Client: My target is a GGDEF domain-containing protein from Methylobacter tundripaludum, possibly just one domain of it: MTLLLRPLFIEALQHLSQSGTSENTLIYMKINHALQVASLLGGSIVEQQLFNAVQSLICSKVKHLTGLMISRLSNNGFGIIANLSIEDSVDVAEGLANLLDQQTITIGDHSFYPKLIIGDNNENL

My starting binder is this nanobody: EVQLVESGGGLVQAGESLRLSCAASGSSLDLVMLGWYRQPPGKQREGVAAIYPGGFLYYAESVKGRFAISKANAKNTVYLQMNSLRPEDTAVYYCKVADDEGAYWGQGTQVTVSS

How does it sit?

Consultant: All the structures and outcomes here are computational predictions about the interface, not measurements. Residues are numbered sequentially along each chain, not by an antibody scheme.

The nanobody lies along a helical stretch of the target. In CDR2, Y52, F56 and Y58 gather around target H15, and P53 touches target L4. Framework Y37 hydrogen-bonds to target E11, which also forms a salt bridge with K96 of CDR3. Binder M33 and A98 rest on target L8, and D100 on target T2.

Client: With that as the parent, what do Y52K and D100S do?

Consultant: They are predicted to destabilize the complex, and no reliable pose emerges. In the parent, Y52 lies against target A12, H15 and M69 and hydrogen-bonds to H15. A flexible, charged lysine probably replaces that ring poorly, though the change at D100 may also contribute.

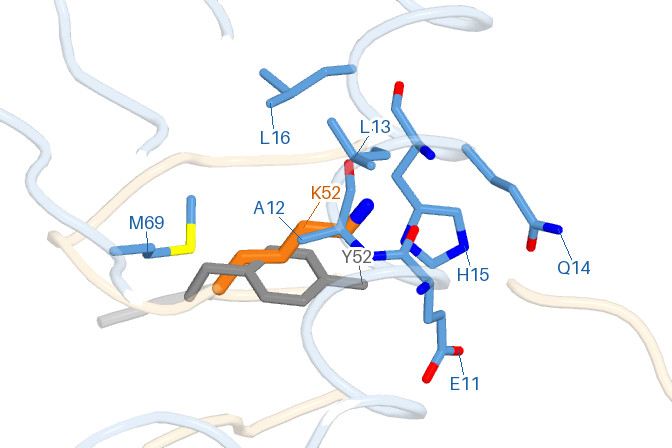
Y52K is laid onto the parent's pose near target A12, H15 and M69, with the old side chain gray, the new one orange and the target blue. Each close-up shows one of several predicted models, with close polar atoms joined by dashes; the description keeps to bonds found in a majority of the models.

Client: What about G54E with Y58F?

Consultant: The modelled interface deteriorates, leaving the binder's position uncertain. Phenylalanine lacks the hydroxyl that lets Y58 hydrogen-bond to target Q18, while glutamate adds bulk and charge where G54 grazes target G67 and L68. Either could be responsible.

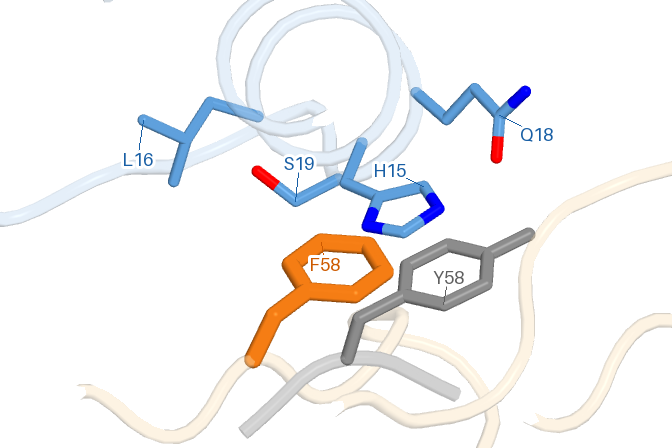
Y58F is shown beside target H15 and Q18.

Client: And P53L with Y58E?

Consultant: This pair is predicted to destabilize the complex, with no trustworthy placement. Glutamate removes the ring lying on target H15, and leucine may loosen CDR2 where the rigid proline meets target L4.

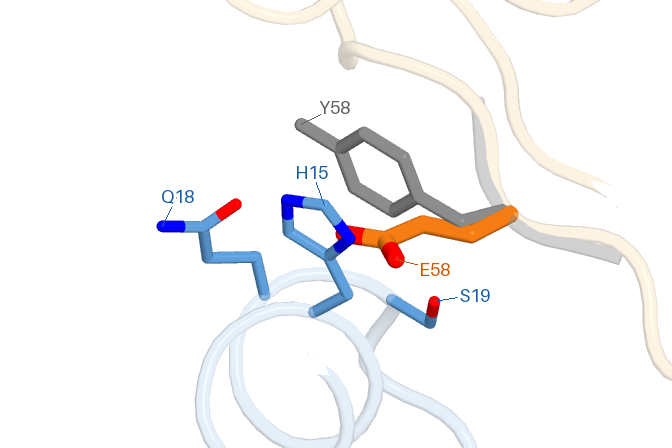
Y58E is laid onto the parent's pose near target H15, Q18 and S19.

Client: How do Y58W and A98T fare?

Consultant: The modelled interface deteriorates, and the pose is unresolved. Both edits enlarge side chains that already touch the target, Y58 at H15 and Q18 and A98 at L8, so crowding is plausible.

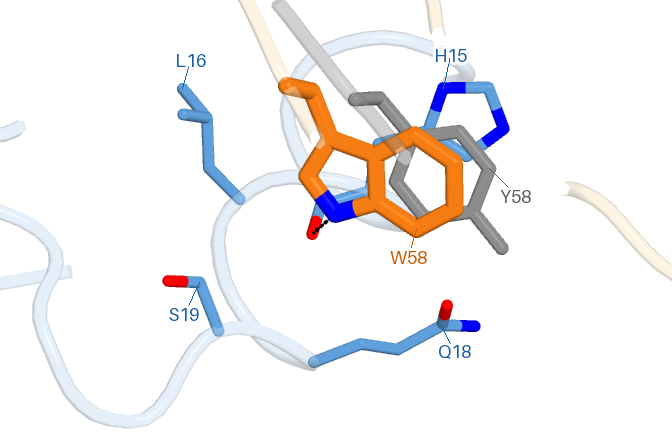
Y58W appears with target H15, L16, Q18 and S19.

Client: What happens with K96R and G102E?

Consultant: Destabilization is predicted, without a dependable pose. Arginine keeps the charge that pairs K96 with target E11, but its broader tip needs different geometry. Glutamate also costs the loop a flexible glycine close to target L5. The effects can't be separated.

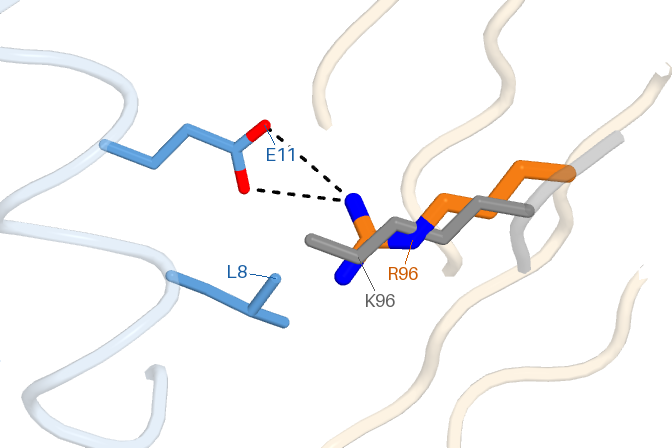
K96R is drawn near target L8 and E11.

Client: What about A50D and Y52D?

Consultant: They are predicted to destabilize the complex, and the binder has no convincing position. A50 makes no lasting contact in the parent, but Y52 covers target A12, H15 and M69. Aspartates can't supply that surface, and they may be repelled by target E11.

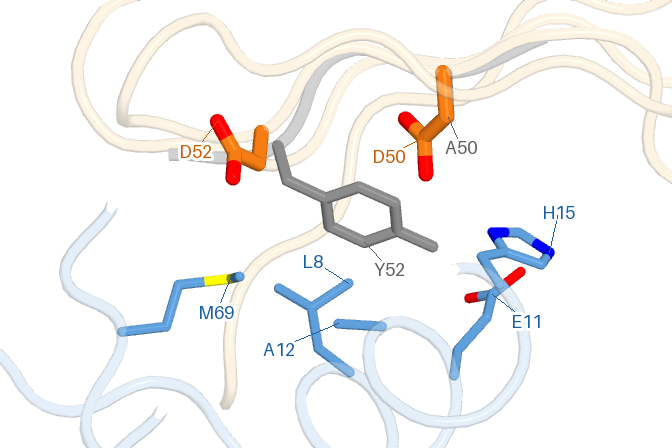
Y52D and A50D are laid onto the parent's pose near target E11, A12, H15 and M69.

Client: What do D100L and A103E do?

Consultant: The modelled interface improves greatly, and this design becomes the parent. Where D100 meets only target T2, leucine also reaches L4, a nonpolar partner that should suit it better than it suits a carboxylate. E103 brushes target L8, where alanine has no steady contact. Binder P53 shifts from target L4 to G67, and Y58 now leans on target Q18. The new hydrophobic contact is an attractive explanation, but the edits share the credit.

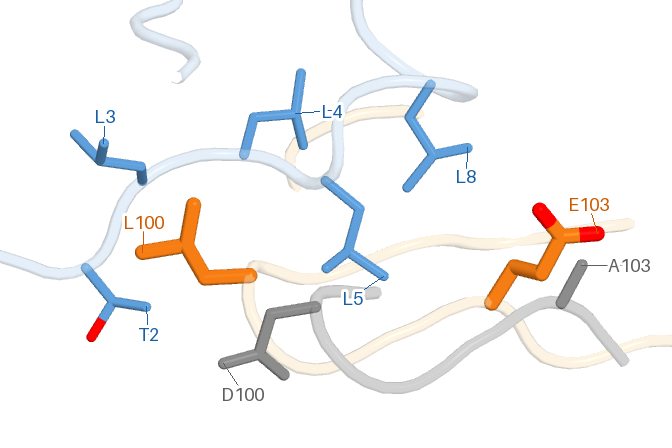
D100L and A103E are shown with target T2, L4 and L8.

Client: How about F56I with Y58F?

Consultant: The modelled interface is about as good as before, so the parent stays. F56 rests on target L16 and S19, whereas isoleucine only skims L16, N24 and N83. F58 keeps target H15 but lets go of Q18, and binder K64 gains a hydrogen bond to the backbone of target S19. The Y58 hydroxyl seems dispensable here, although that new bond may compensate.

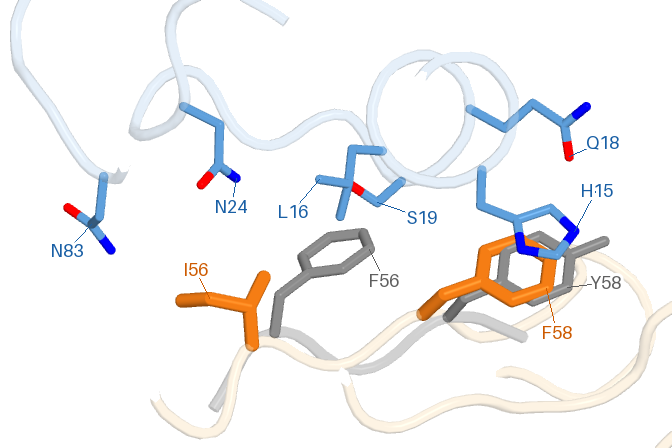
F56I and Y58F appear with target H15, L16, Q18 and S19.

Client: And P53F with L100M?

Consultant: These are predicted to stabilize the complex, and both are carried forward. Flexible, nonpolar methionine keeps target L4 and trades T2 for L3. F53 only grazes target G67, where proline sits against G67 and M69, but its neighbors gain: the G54 backbone hydrogen-bonds to target N83, and F56 reaches target N24 and M69. Removing proline may let CDR2 settle differently.

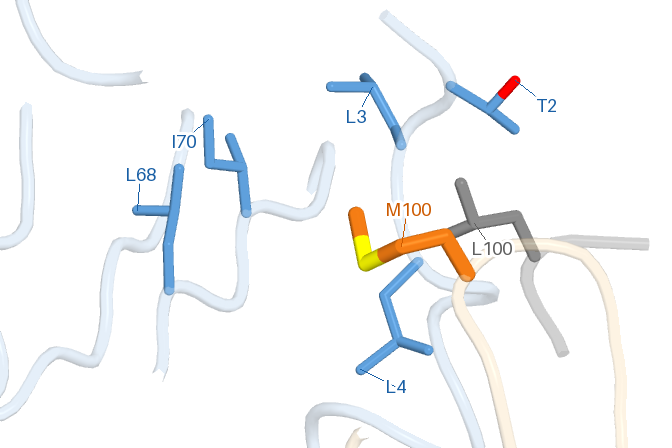
L100M is drawn with target T2, L3 and L4.

Client: What follows from F53M and D99G?

Consultant: The modelled interface improves, making this the new parent. The contacts don't explain why: M53 skims target G67 just as phenylalanine does, G99 lightly touches target L8 as well as L4, and M100 loses target L3. Shedding a charge near those leucines, or freeing the CDR3 backbone, might help.

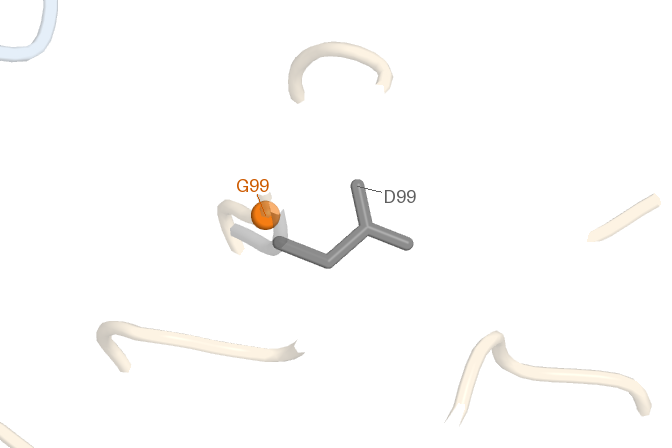
D99G is shown, with no target residue close enough to be drawn.

Client: What about F56N and M100D?

Consultant: They are predicted to destabilize the complex severely. In the parent, F56 spans target H15, L16, S19, N24 and M69. Asparagine keeps L16 and hydrogen-bonds to S22 and N24, but covers much less. D100 touches target T2 instead of L4, and the parent's hydrogen bonds from the G54 backbone to target N24 and N83 disappear. The new polar contacts apparently can't repay those losses.

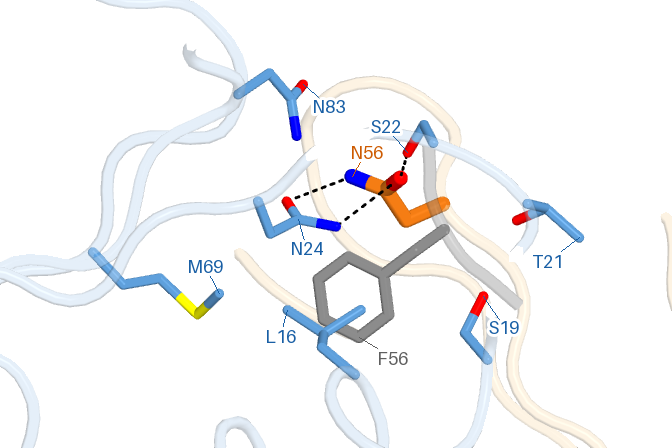
F56N appears with target L16, S19, S22, N24 and M69.

Client: How do M33I and G99H turn out?

Consultant: The modelled interface deteriorates sharply. In CDR1, I33 gains contact with target L4, where methionine only brushes E11, and H99 stays marginal at target L4. But binder V32 leaves target M69, and G54 loses its bonds to target N24 and N83. A branched or bulkier side chain may nudge the binder out of position.

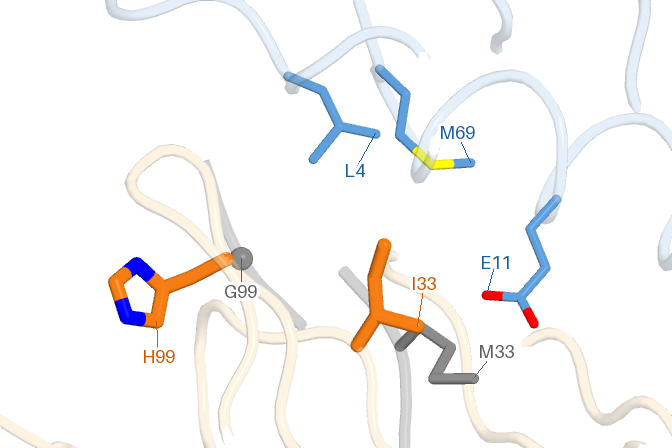
M33I and G99H are shown with target L4, E11 and M69.

Client: And G54L with Y58L?

Consultant: Strong destabilization is predicted, and no credible pose remains. Glycine's lack of a side chain probably lets the binder's backbone approach target N24 and N83, which leucine could obstruct. The other leucine removes the flat ring against target H15 and Q18.

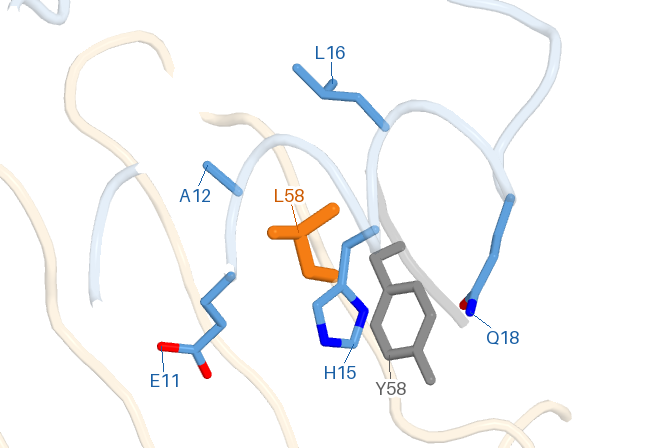
Y58L is drawn near target H15, L16 and Q18.

Client: What do M53P and E103V do?

Consultant: The modelled interface deteriorates greatly. Proline touches the target more than methionine does, lying on G67 and M69, and valine keeps E103's contact with target L8. Yet G54 loses both backbone bonds, and F56 loses target N24. This roughly mirrors the earlier removal of proline, suggesting that position 53 matters through loop shape, though E103V may contribute.

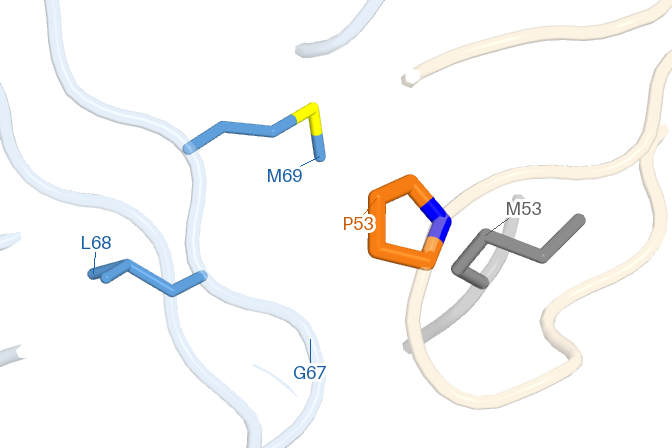
M53P appears with target G67, L68 and M69.

Client: What about Y58M and G99L?

Consultant: They are predicted to destabilize the complex markedly, and the binder can't be placed with confidence. Methionine gives up the ring on target H15 and Q18. Leucine, like histidine before it, may be too bulky for position 99 beside target L4 and L8.

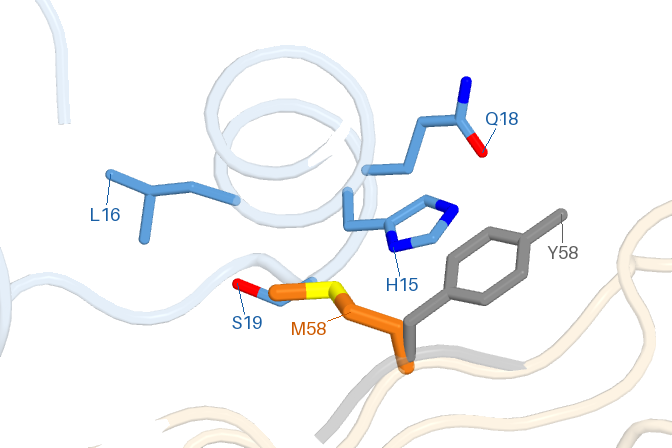
Y58M is laid onto the parent's pose near target H15 and Q18.

Client: And G54P with L57I?

Consultant: The modelled interface deteriorates substantially. P54 nestles against target G67, M69 and I81, but the backbone bonds to target N24 and N83 are gone, and F56 slips off N24. Proline has no backbone NH to donate and restricts the turn. It is the likelier cause, since I57 grazes target S19 just as leucine does.

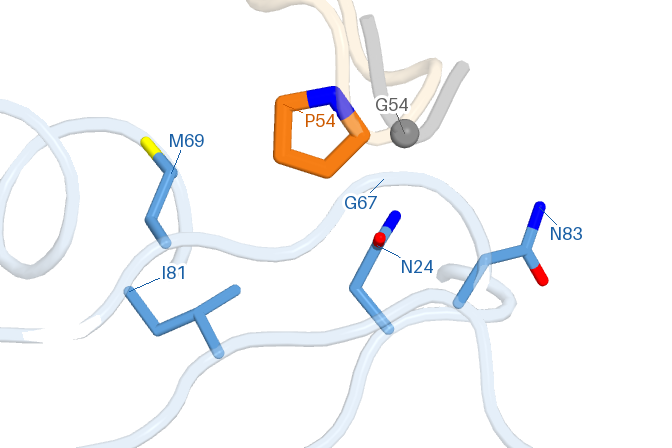
G54P is shown with target N24, G67, M69, I81 and N83.

Client: Which design is best overall?

Consultant: The one carrying P53M, D99G, D100M and A103E. Its modelled interface is confident and greatly improved over the start: EVQLVESGGGLVQAGESLRLSCAASGSSLDLVMLGWYRQPPGKQREGVAAIYMGGFLYYAESVKGRFAISKANAKNTVYLQMNSLRPEDTAVYYCKVAGMEGEYWGQGTQVTVSS

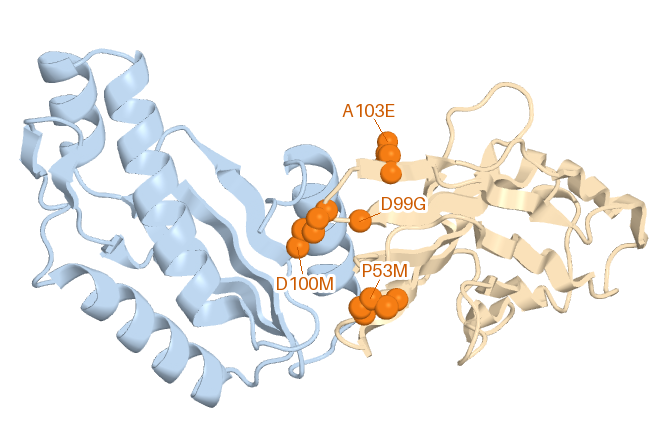
The whole final complex has the target in pale blue, the binder in pale orange and the side chains that differ from the start as orange spheres.

Client: So what does this target want from a binder?

Consultant: The predictions favor aromatic cover around target H15: tyrosine at binder position 52, phenylalanine at 56, and tyrosine, or perhaps phenylalanine, at 58. Isoleucine at 56 is tolerated in one pairing. They favor glycine at 54, with its backbone bonded to target N24 and N83, and methionine at 53 beside it. Target E11 pairs with binder Y37 and K96, target L8 with A98 and E103, and target M69 with V32, Y52 and F56. Target L4 appears to want a nonpolar partner at 100, such as methionine or leucine, with glycine at 99.

They disfavor charge at 52, asparagine at 56, aspartate at 100, proline at 53 or 54, bulk at 54 or 99, and tryptophan or non-aromatic residues at 58. Every design pairs its edits, so each preference is an inference. Above all, the predictions argue against gaining a local contact at the cost of CDR2's backbone hydrogen bonds.